The starting design is a 94-residue helical minibinder, modelled against an archaeal cytidyltransferase-like domain-containing protein.

Target sequence: MTIPATIEGRVGTIARFKPLHMGAQLMLETICSQAGEVIIGIGSSNKYDVRNPFTAEETEEMIRRALSGYDNYSVVHVPDFAHLGPEYQDGQAWRKNVLRLFGELDYFIVENGYVKKLLEEDYKIARPSSLIPKESQIMVSGTMVRVEMAKNGDWKSLVSKEVADYLTEPGKAGSYENLVDRFRKEFGLETLASMATEGIYARDAETEYRRTLV

Starting binder sequence: KTLTEKMLEDAYDMLEQFVDSLKGALPDPKENAQLLIISLNLIIKRKEQRIKRFPNDEELVLESKIVIEVSKEFIAEYEVELAEVIAEIEAKNQ

Folding the sequences together gives this model.
């Protein structure tokens, strides 16, 4: 039997949440049920591309619908800086902006090793995987959802009902009925193919990264 | 089974799952066949880039070459399907 760690106080986390999938939702629900105050950062908030098919505003709405049972959180938008030039690629402008947006925290919740490395001198890091019993963890990623959406596949099984309802509301830019056509029209078949192959790319990138660690 | 036989099995399983997940993704059957062909060519490009990046990793190179070859087999199948769809369209327009 695995007993998960618990957290208290003022807690922050950052992810793209594009869209909010069931794994990330379980993490946010866990944090909101334990902490006194939660600050949720939507990463890459200034990006609109194949990895960021939803705006920060659409993403925030999905989060607020999914977390309607909680009132102890706030949402901030965290832009990327690295595309602005080589001087931004050491992550320090991004880090300084995170410090400004989040303030003092008792914990910062993140699984991503790059973000952990950037923030561990400033914040006490906790991993989502340490907060959730192993048998209760949900193995879904944003890549999996976006790939299923691009293929018109079973993406609804990877998100909560509230998120699925939002994404299928008539007239929404991210609605299920329009998403494949939108990606084809706005990005072309090669971009849609790039989205469809993203899962294979992510698997390859993980194994390549592990080969560079030794 | 040998390492090569396991890699070949894994490549077919992975690519069959990928292709099956894309069948019917677009309502136009001509565009759907094109999407499959473009996607498989991107997989080939990706594996070629892996070989260039890690040329001395014998296991990674072998796996990449196997996926490239299986991807080419699927491309050939979808090129036949695309030609058949085009022929059906042309027959209806006569």
């Amino acid at each position: 039997m695995t007993i998960p760690a618990t957290i208290e106080g003022r807690v922050g986390t950052i992810a793209r949440f594009k869209p909010l999938h069931m794994g990330a939702q379980l993490m946010l629900e866990t944090i909101c049920s334990q902490a006194g105050e939660v600050i949720i950062g939507i990463g890459s908030s200034n990006k609109y591309d194949v990895r960021n098919p939803f705006t920060a505003e659409e993403t925030e709405e999905m989060i607020r619908r999914a977390l309607s049972g909680y009132d102890n959180y706030s949402v901030v938008h965290v832009p990327d800086f690295a595309h602005l030039g080589p001087e931004y690629q050491d992550g320090q402008a991004w880090r300084k902006n995170v410090l400004r947006l989040f303030g003092e925290l008792d914990y910062f919740i993140v699984e991503n090793g790059y973000v952990k490395k950037l923030l561990e001198e400033d914040y006490k890091i906790a991993r989502p995987s340490s907060l959730i019993p192993k048998e209760s963890q949900i193995m879904v990623s944003g890549t999996m959802v976006r790939v299923e959406m691009a293929k018109n596949g079973d993406w609804k099984s990877l998100v909560s009902k509230e998120v699925a309802d939002y994404l299928t509301e008539p007239g929404k830019a991210g609605s299920y009925e329009n998403l494949v056509d939108r990606f084809r029209k706005e990005f072309g078949l090669e971009t849609l193919a790039s989205m469809a192959t993203e899962g294979i790319y992510a698997r390859d990138a993980e194994t390549e990264y592990r080969r560079t660690l030794v | 089974k040998t390492l090569t036989e396991k890699m070949l099995e894994d490549a077919y399983d992975m690519l069959e799952q990928f292709v099956d997940s894309l069948k019917g993704a677009l309502p136009d059957p001509k565009e759907n066949a094109q999407l499959l062909i473009i996607s498989l060519n991107l997989i080939i490009k990706r594996k070629e880039q892996r070989i260039k990046r890690f040329p001395n990793d014998e296991e990674l190179v072998l796996e990449s070459k196997i996926v490239i070859e299986v991807s080419k087999e699927f491309i050939a199948e979808y090129e036949v399907e695309l030609a058949e769809v085009i022929a059906e369209i042309e027959a209806k327009n006569q």

Nothing here is measured in a lab: every structure and every effect is a computed prediction.

The binder's second helix lies along a mostly helical face of the target. Binder L35, I38, L42 and I43 cover a largely nonpolar stretch from target L189 to I200, while binder R46, K47, R50 and R53 meet the acidic pair D204 and E208. The first helix and the loop after it reach target K151, and at the opposite end binder D57 pairs with target R211. Each trial is compared with the parent sequence, meaning the best design so far.

## Trial 1: I38Y

Binder I38, in helix 2, rests against target L189, E190 and A193. As for tyrosine here, the binder is predicted to bind more loosely. No reliable bound arrangement emerges, possibly because the ring is too large for the space isoleucine fills.

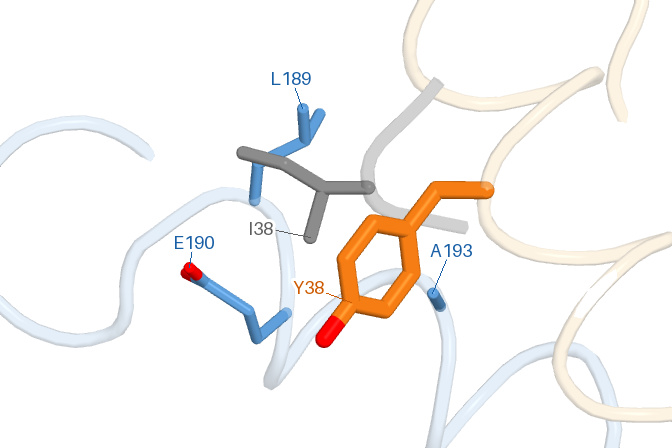
I38Y beside target L189, E190 and A193, with the old side chain gray, the new one orange and target residues blue. Dashes in these pictures mark polar contacts in a single prediction; the text counts only contacts that most of the models share.

## Trial 2: F18L, A25S, Q34L, R50I

Binder F18 lies on target A196, T197 and I200, A25 meets K151, and Q34 grazes L189. Binder R50 forms salt bridges with D204 and E208 and a hydrogen bond to T207. With these changes, the binder is expected to hold the target less firmly. Its placement is uncertain. Losing the charge pairing of R50 is a plausible cause, though it is not isolated.

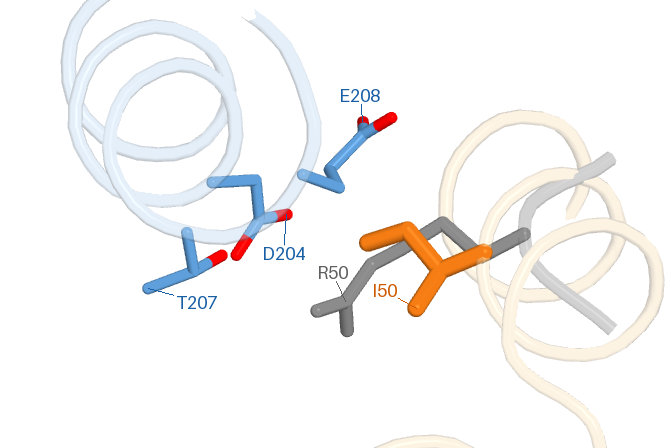
R50I with target D204, T207 and E208.

## Trial 3: Q34P

Binder Q34, in helix 2, only brushes target L189. The predicted consequence of proline is weakened binding, with no dependable pose. Proline lacks the backbone NH that a helix uses for hydrogen bonding, so it probably distorts the main binding helix.

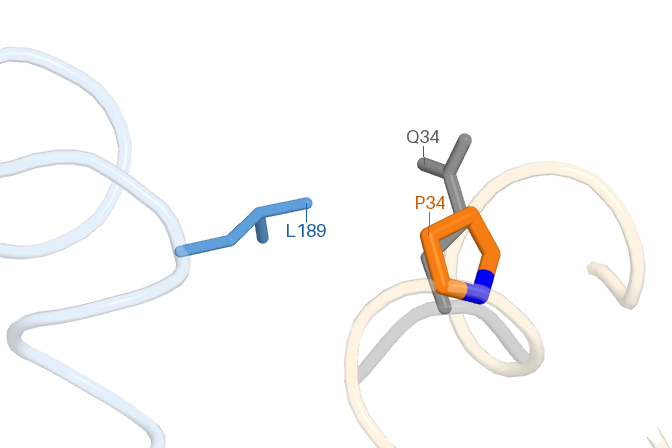
Q34P next to target L189.

## Trial 4: S39H

Binder S39, also in helix 2, lightly touches target A193, A196 and T197. On this binder, histidine gives looser modelled binding. The complex is not confidently placed. The helices pass close together here, and a ring may wedge them apart.

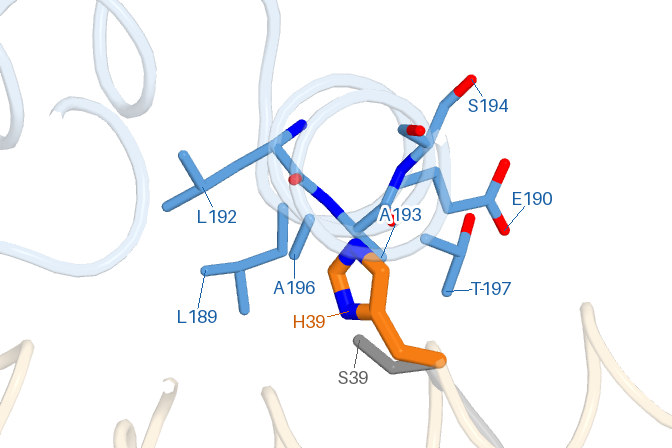
S39H laid onto the parent pose, near target A193, A196 and T197.

## Trial 5: L35V, I43M, R53A, F54L

Binder L35 contacts target L192 and A193, and I43 contacts T197 and I200. Binder R53 pairs with E208, while F54 leans on E208 and T212. With all four changed, the computed hold is less firm. No clear pose results, and the cost could come from altered packing, the missing charge or both.

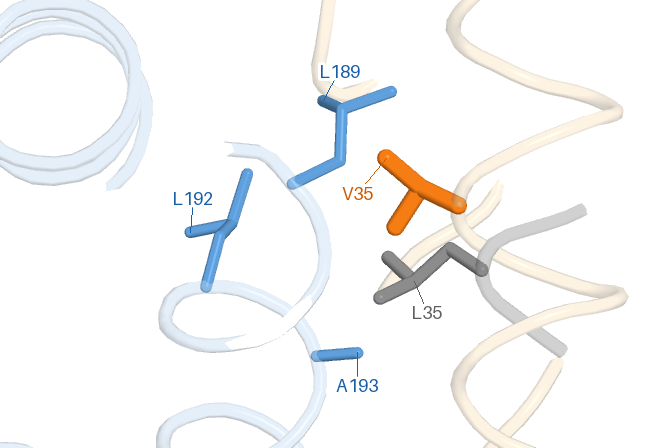
L35V with target L189, L192 and A193.

## Trial 6: E31K

Binder E31, early in helix 2, forms a salt bridge with target R184. Reversing its charge weakens predicted binding. The new contacts cannot be read reliably, but lysine likely turns an attraction to the arginine into repulsion.

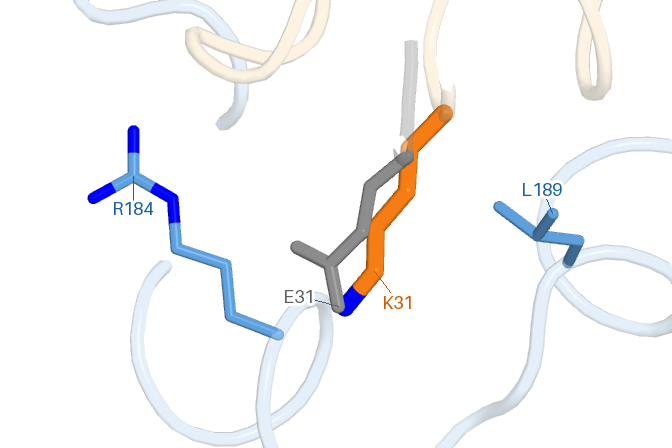
E31K with target R184 and L189.

## Trial 7: Q34L

Binder Q34, at the edge of target L189, now becomes leucine alone. This binder is predicted to bind much like the parent sequence. L34 settles against L189, while binder F18 loses contact with target A196. The position seems to tolerate a helix-friendly replacement without gaining from it, and the change is not kept.

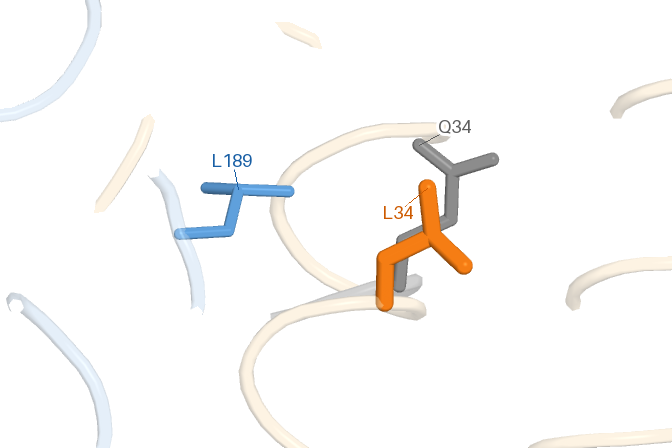
Q34L next to target L189.

## Trial 8: S21E, A25I, S39M, L60Q

Binder S21 and A25 both touch target K151, S39 skims A193, A196 and T197, and L60 in helix 3 lies against R211. With this set, the binder is modelled as holding less firmly. It has no well-defined placement. Enlarging three small residues may crowd the interface, but no single change can be blamed.

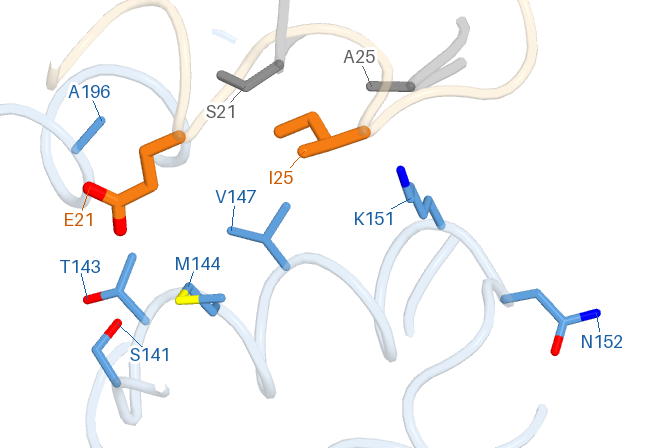
A25I and S21E near target V147, K151 and N152.

## Trial 9: L35A

Binder L35 sits on target L192 and A193. The expected consequence of alanine is weaker binding. The pose becomes uncertain, probably because a methyl group leaves the nonpolar patch underfilled.

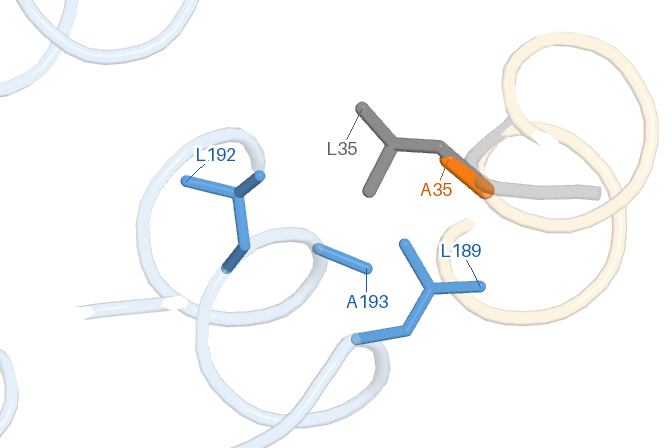
L35A with target L189, L192 and A193.

## Trial 10: D57G

Binder D57, in the loop before helix 3, forms a salt bridge with target R211. As for glycine here, predicted binding is about that of the parent sequence. G57 makes no lasting contact, binder R53 loses its bridge to E208, and binder L60 leaves R211. These edge contacts apparently contribute little, and the parent sequence stays as it is.

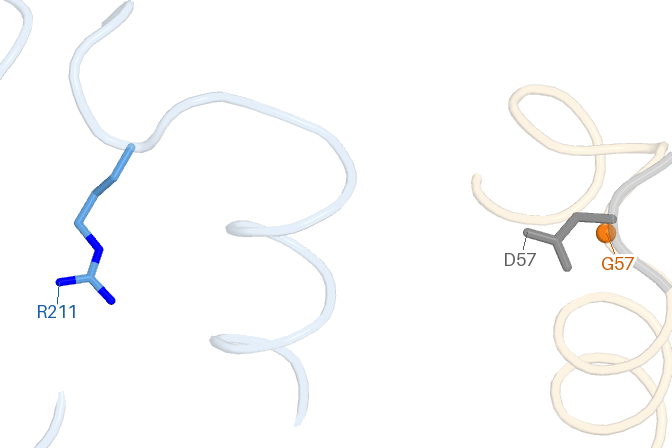
D57G next to target R211.

## Trial 11: F18G

Binder F18 reaches from helix 1 to target A196, T197 and I200. With glycine, the binder is predicted to hold less firmly. No trustworthy pose remains. Removing the ring likely leaves a gap, and glycine may also loosen the helix.

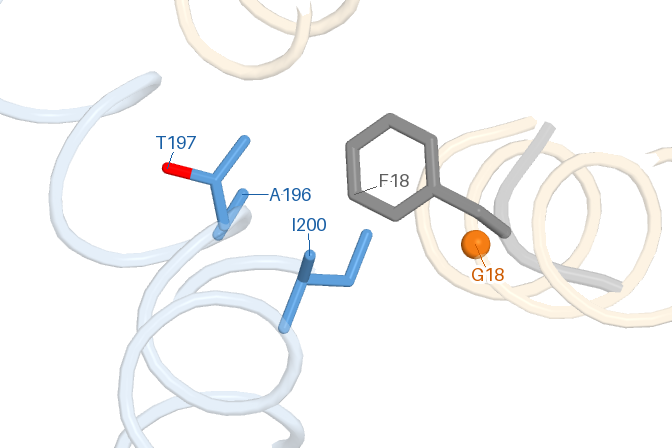
F18G laid onto the parent pose, with target A196, T197 and I200.

## Trial 12: S21N, L22M, A25L, S39L

Binder S21 and A25 flank target K151, L22 touches A196, and S39 sits just off A193, A196 and T197. Together, the changes weaken computed binding and leave the docking unresolved. This fits a shortage of room at binder position 25 or 39, although the effects cannot be separated.

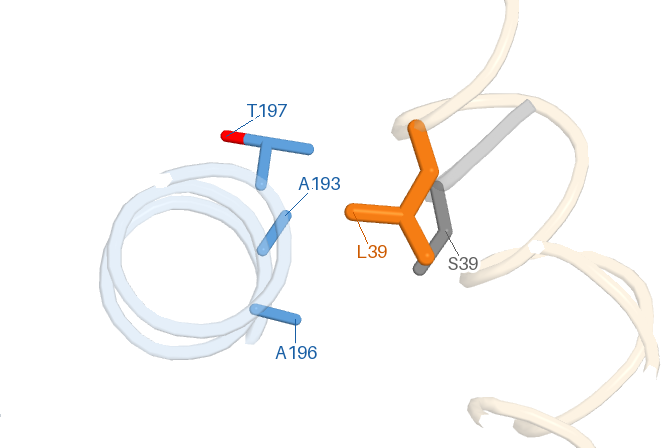
S39L with target A193, A196 and T197.

## Trial 13: F54H

Binder F54, in the loop after helix 2, rests on target E208 and T212. With histidine, the binder is expected to hold about as firmly. H54 hydrogen bonds to E208, and binder E59 gains a salt bridge with R211. Meanwhile, binder L26 leaves V180 and R50 loses its bond to T207. Gains and losses may cancel, and the change is not carried forward.

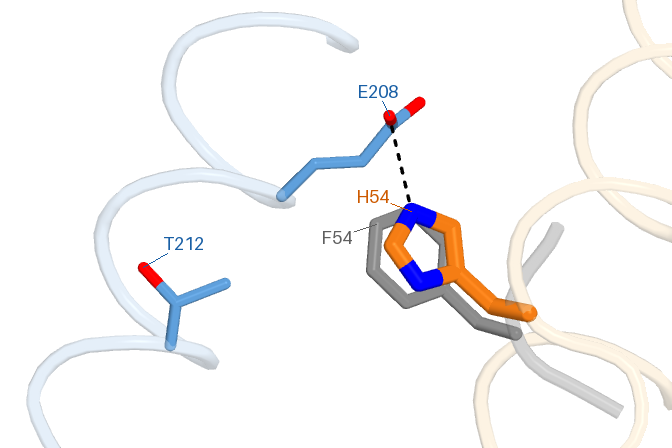
F54H with target E208 and T212.

## Trial 14: L35F

Binder L35, against target L192 and A193, becomes phenylalanine. The predicted consequence is greatly strengthened binding. F35 keeps those contacts and extends to A196, which binder F18 and L22 no longer touch. The ring probably fills this nonpolar patch more completely, consistent with the losses for alanine alone and valine in combination. This variant becomes the parent sequence.

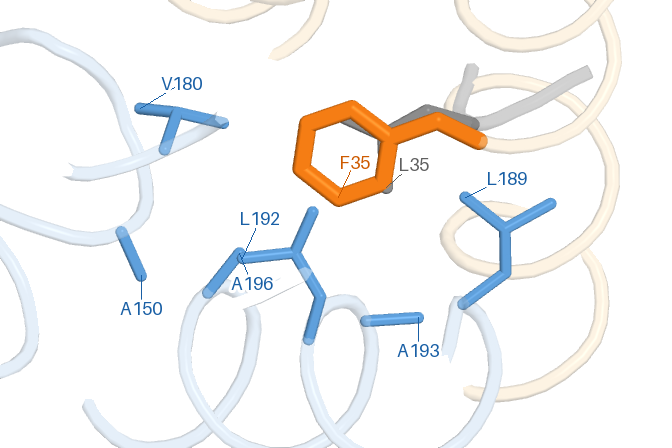
L35F among target A150, V180, L189, L192, A193 and A196.

## Trial 15: L22I, G24K, A25S, P27G

In the new parent sequence, binder L22 touches target K151, and G24 has no steady partner. Binder A25 meets V180 and makes a backbone hydrogen bond to N178, while P27 lies on E177 and D181. On this binder, the four changes give far tighter predicted binding.

I22 stays on K151, and K24 and G27 make no persistent contact. S25 now sits against K151, hydrogen bonds to its backbone and makes a backbone hydrogen bond to N152. Binder S21 also gains a hydrogen bond to K151. The loop appears to reseat on this polar site, but no one change earns the credit, and A25S was also in the set that fared worse in trial 2. All four are carried forward.

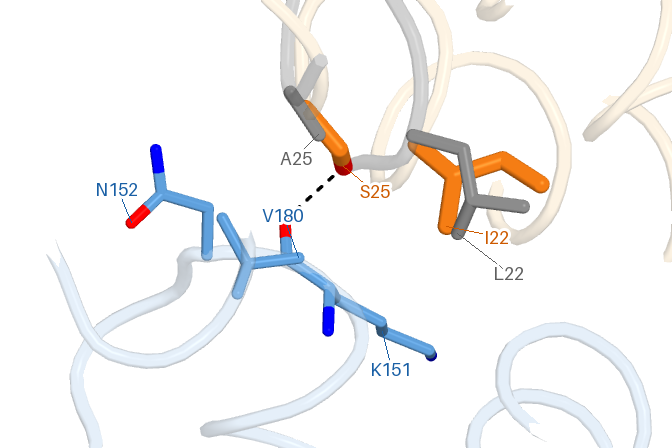
A25S and L22I with target K151, N152 and V180.

## Trial 16: S25Y

Binder S25 hydrogen bonds to target K151 and N152. With tyrosine, the binder is predicted to hold far less firmly. No credible pose is found, and the change is dropped. Tyrosine is probably too bulky for this close approach, with its hydroxyl too far out to replace that of serine.

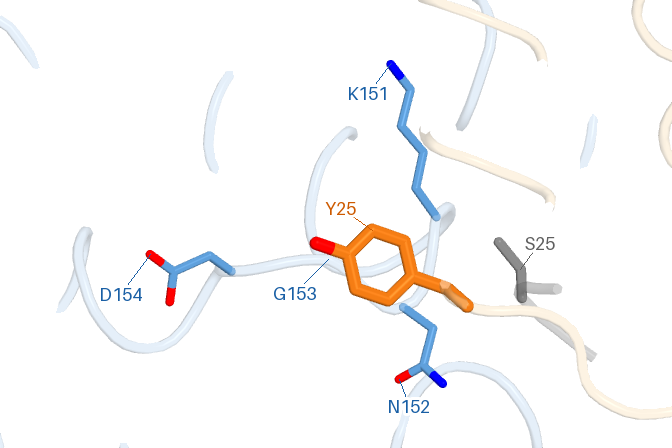
S25Y laid onto the parent pose, with target K151, N152, G153 and D154.

## The resulting design

The best design carries L22I, G24K, A25S, P27G and L35F. It is predicted to bind far better than the start, with a confidently modelled interface.

Final binder sequence: KTLTEKMLEDAYDMLEQFVDSIKKSLGDPKENAQFLIISLNLIIKRKEQRIKRFPNDEELVLESKIVIEVSKEFIAEYEVELAEVIAEIEAKNQ

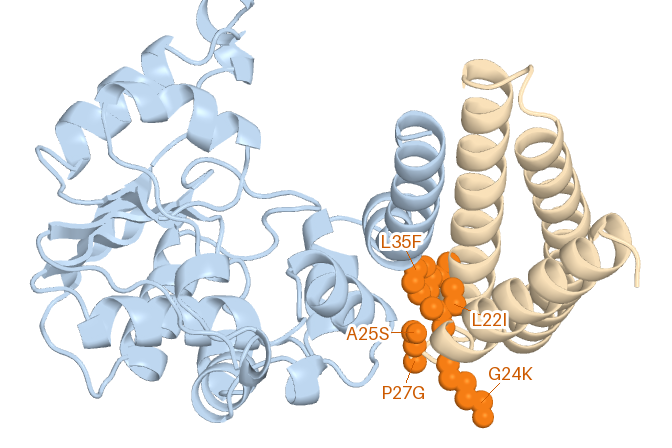
The whole final complex, with the target pale blue, the binder pale orange and side chains that differ from the start as orange spheres.

The predictions favor a helix with a nonpolar face along target L189 to I200: phenylalanine at binder position 35, isoleucine over tyrosine at 38 and a small residue at 39, supported by a large hydrophobic residue at 18. Binder L42 and I43 complete that face, though neither is tested alone. Beside target K151 and N152, the favored arrangement has small hydrogen-bonding residues at 21 and 25, together with the accompanying loop changes.

An acidic residue at binder position 31 suits target R184. Basic residues at 47 and 50 complement D204 and E208, although their contribution is not isolated. Positions 34, 54 and 57 show some tolerance. The predictions argue against proline at 34, a positive charge at 31, stripping the side chain at 18 or 35, and added bulk at 25, 38 or 39.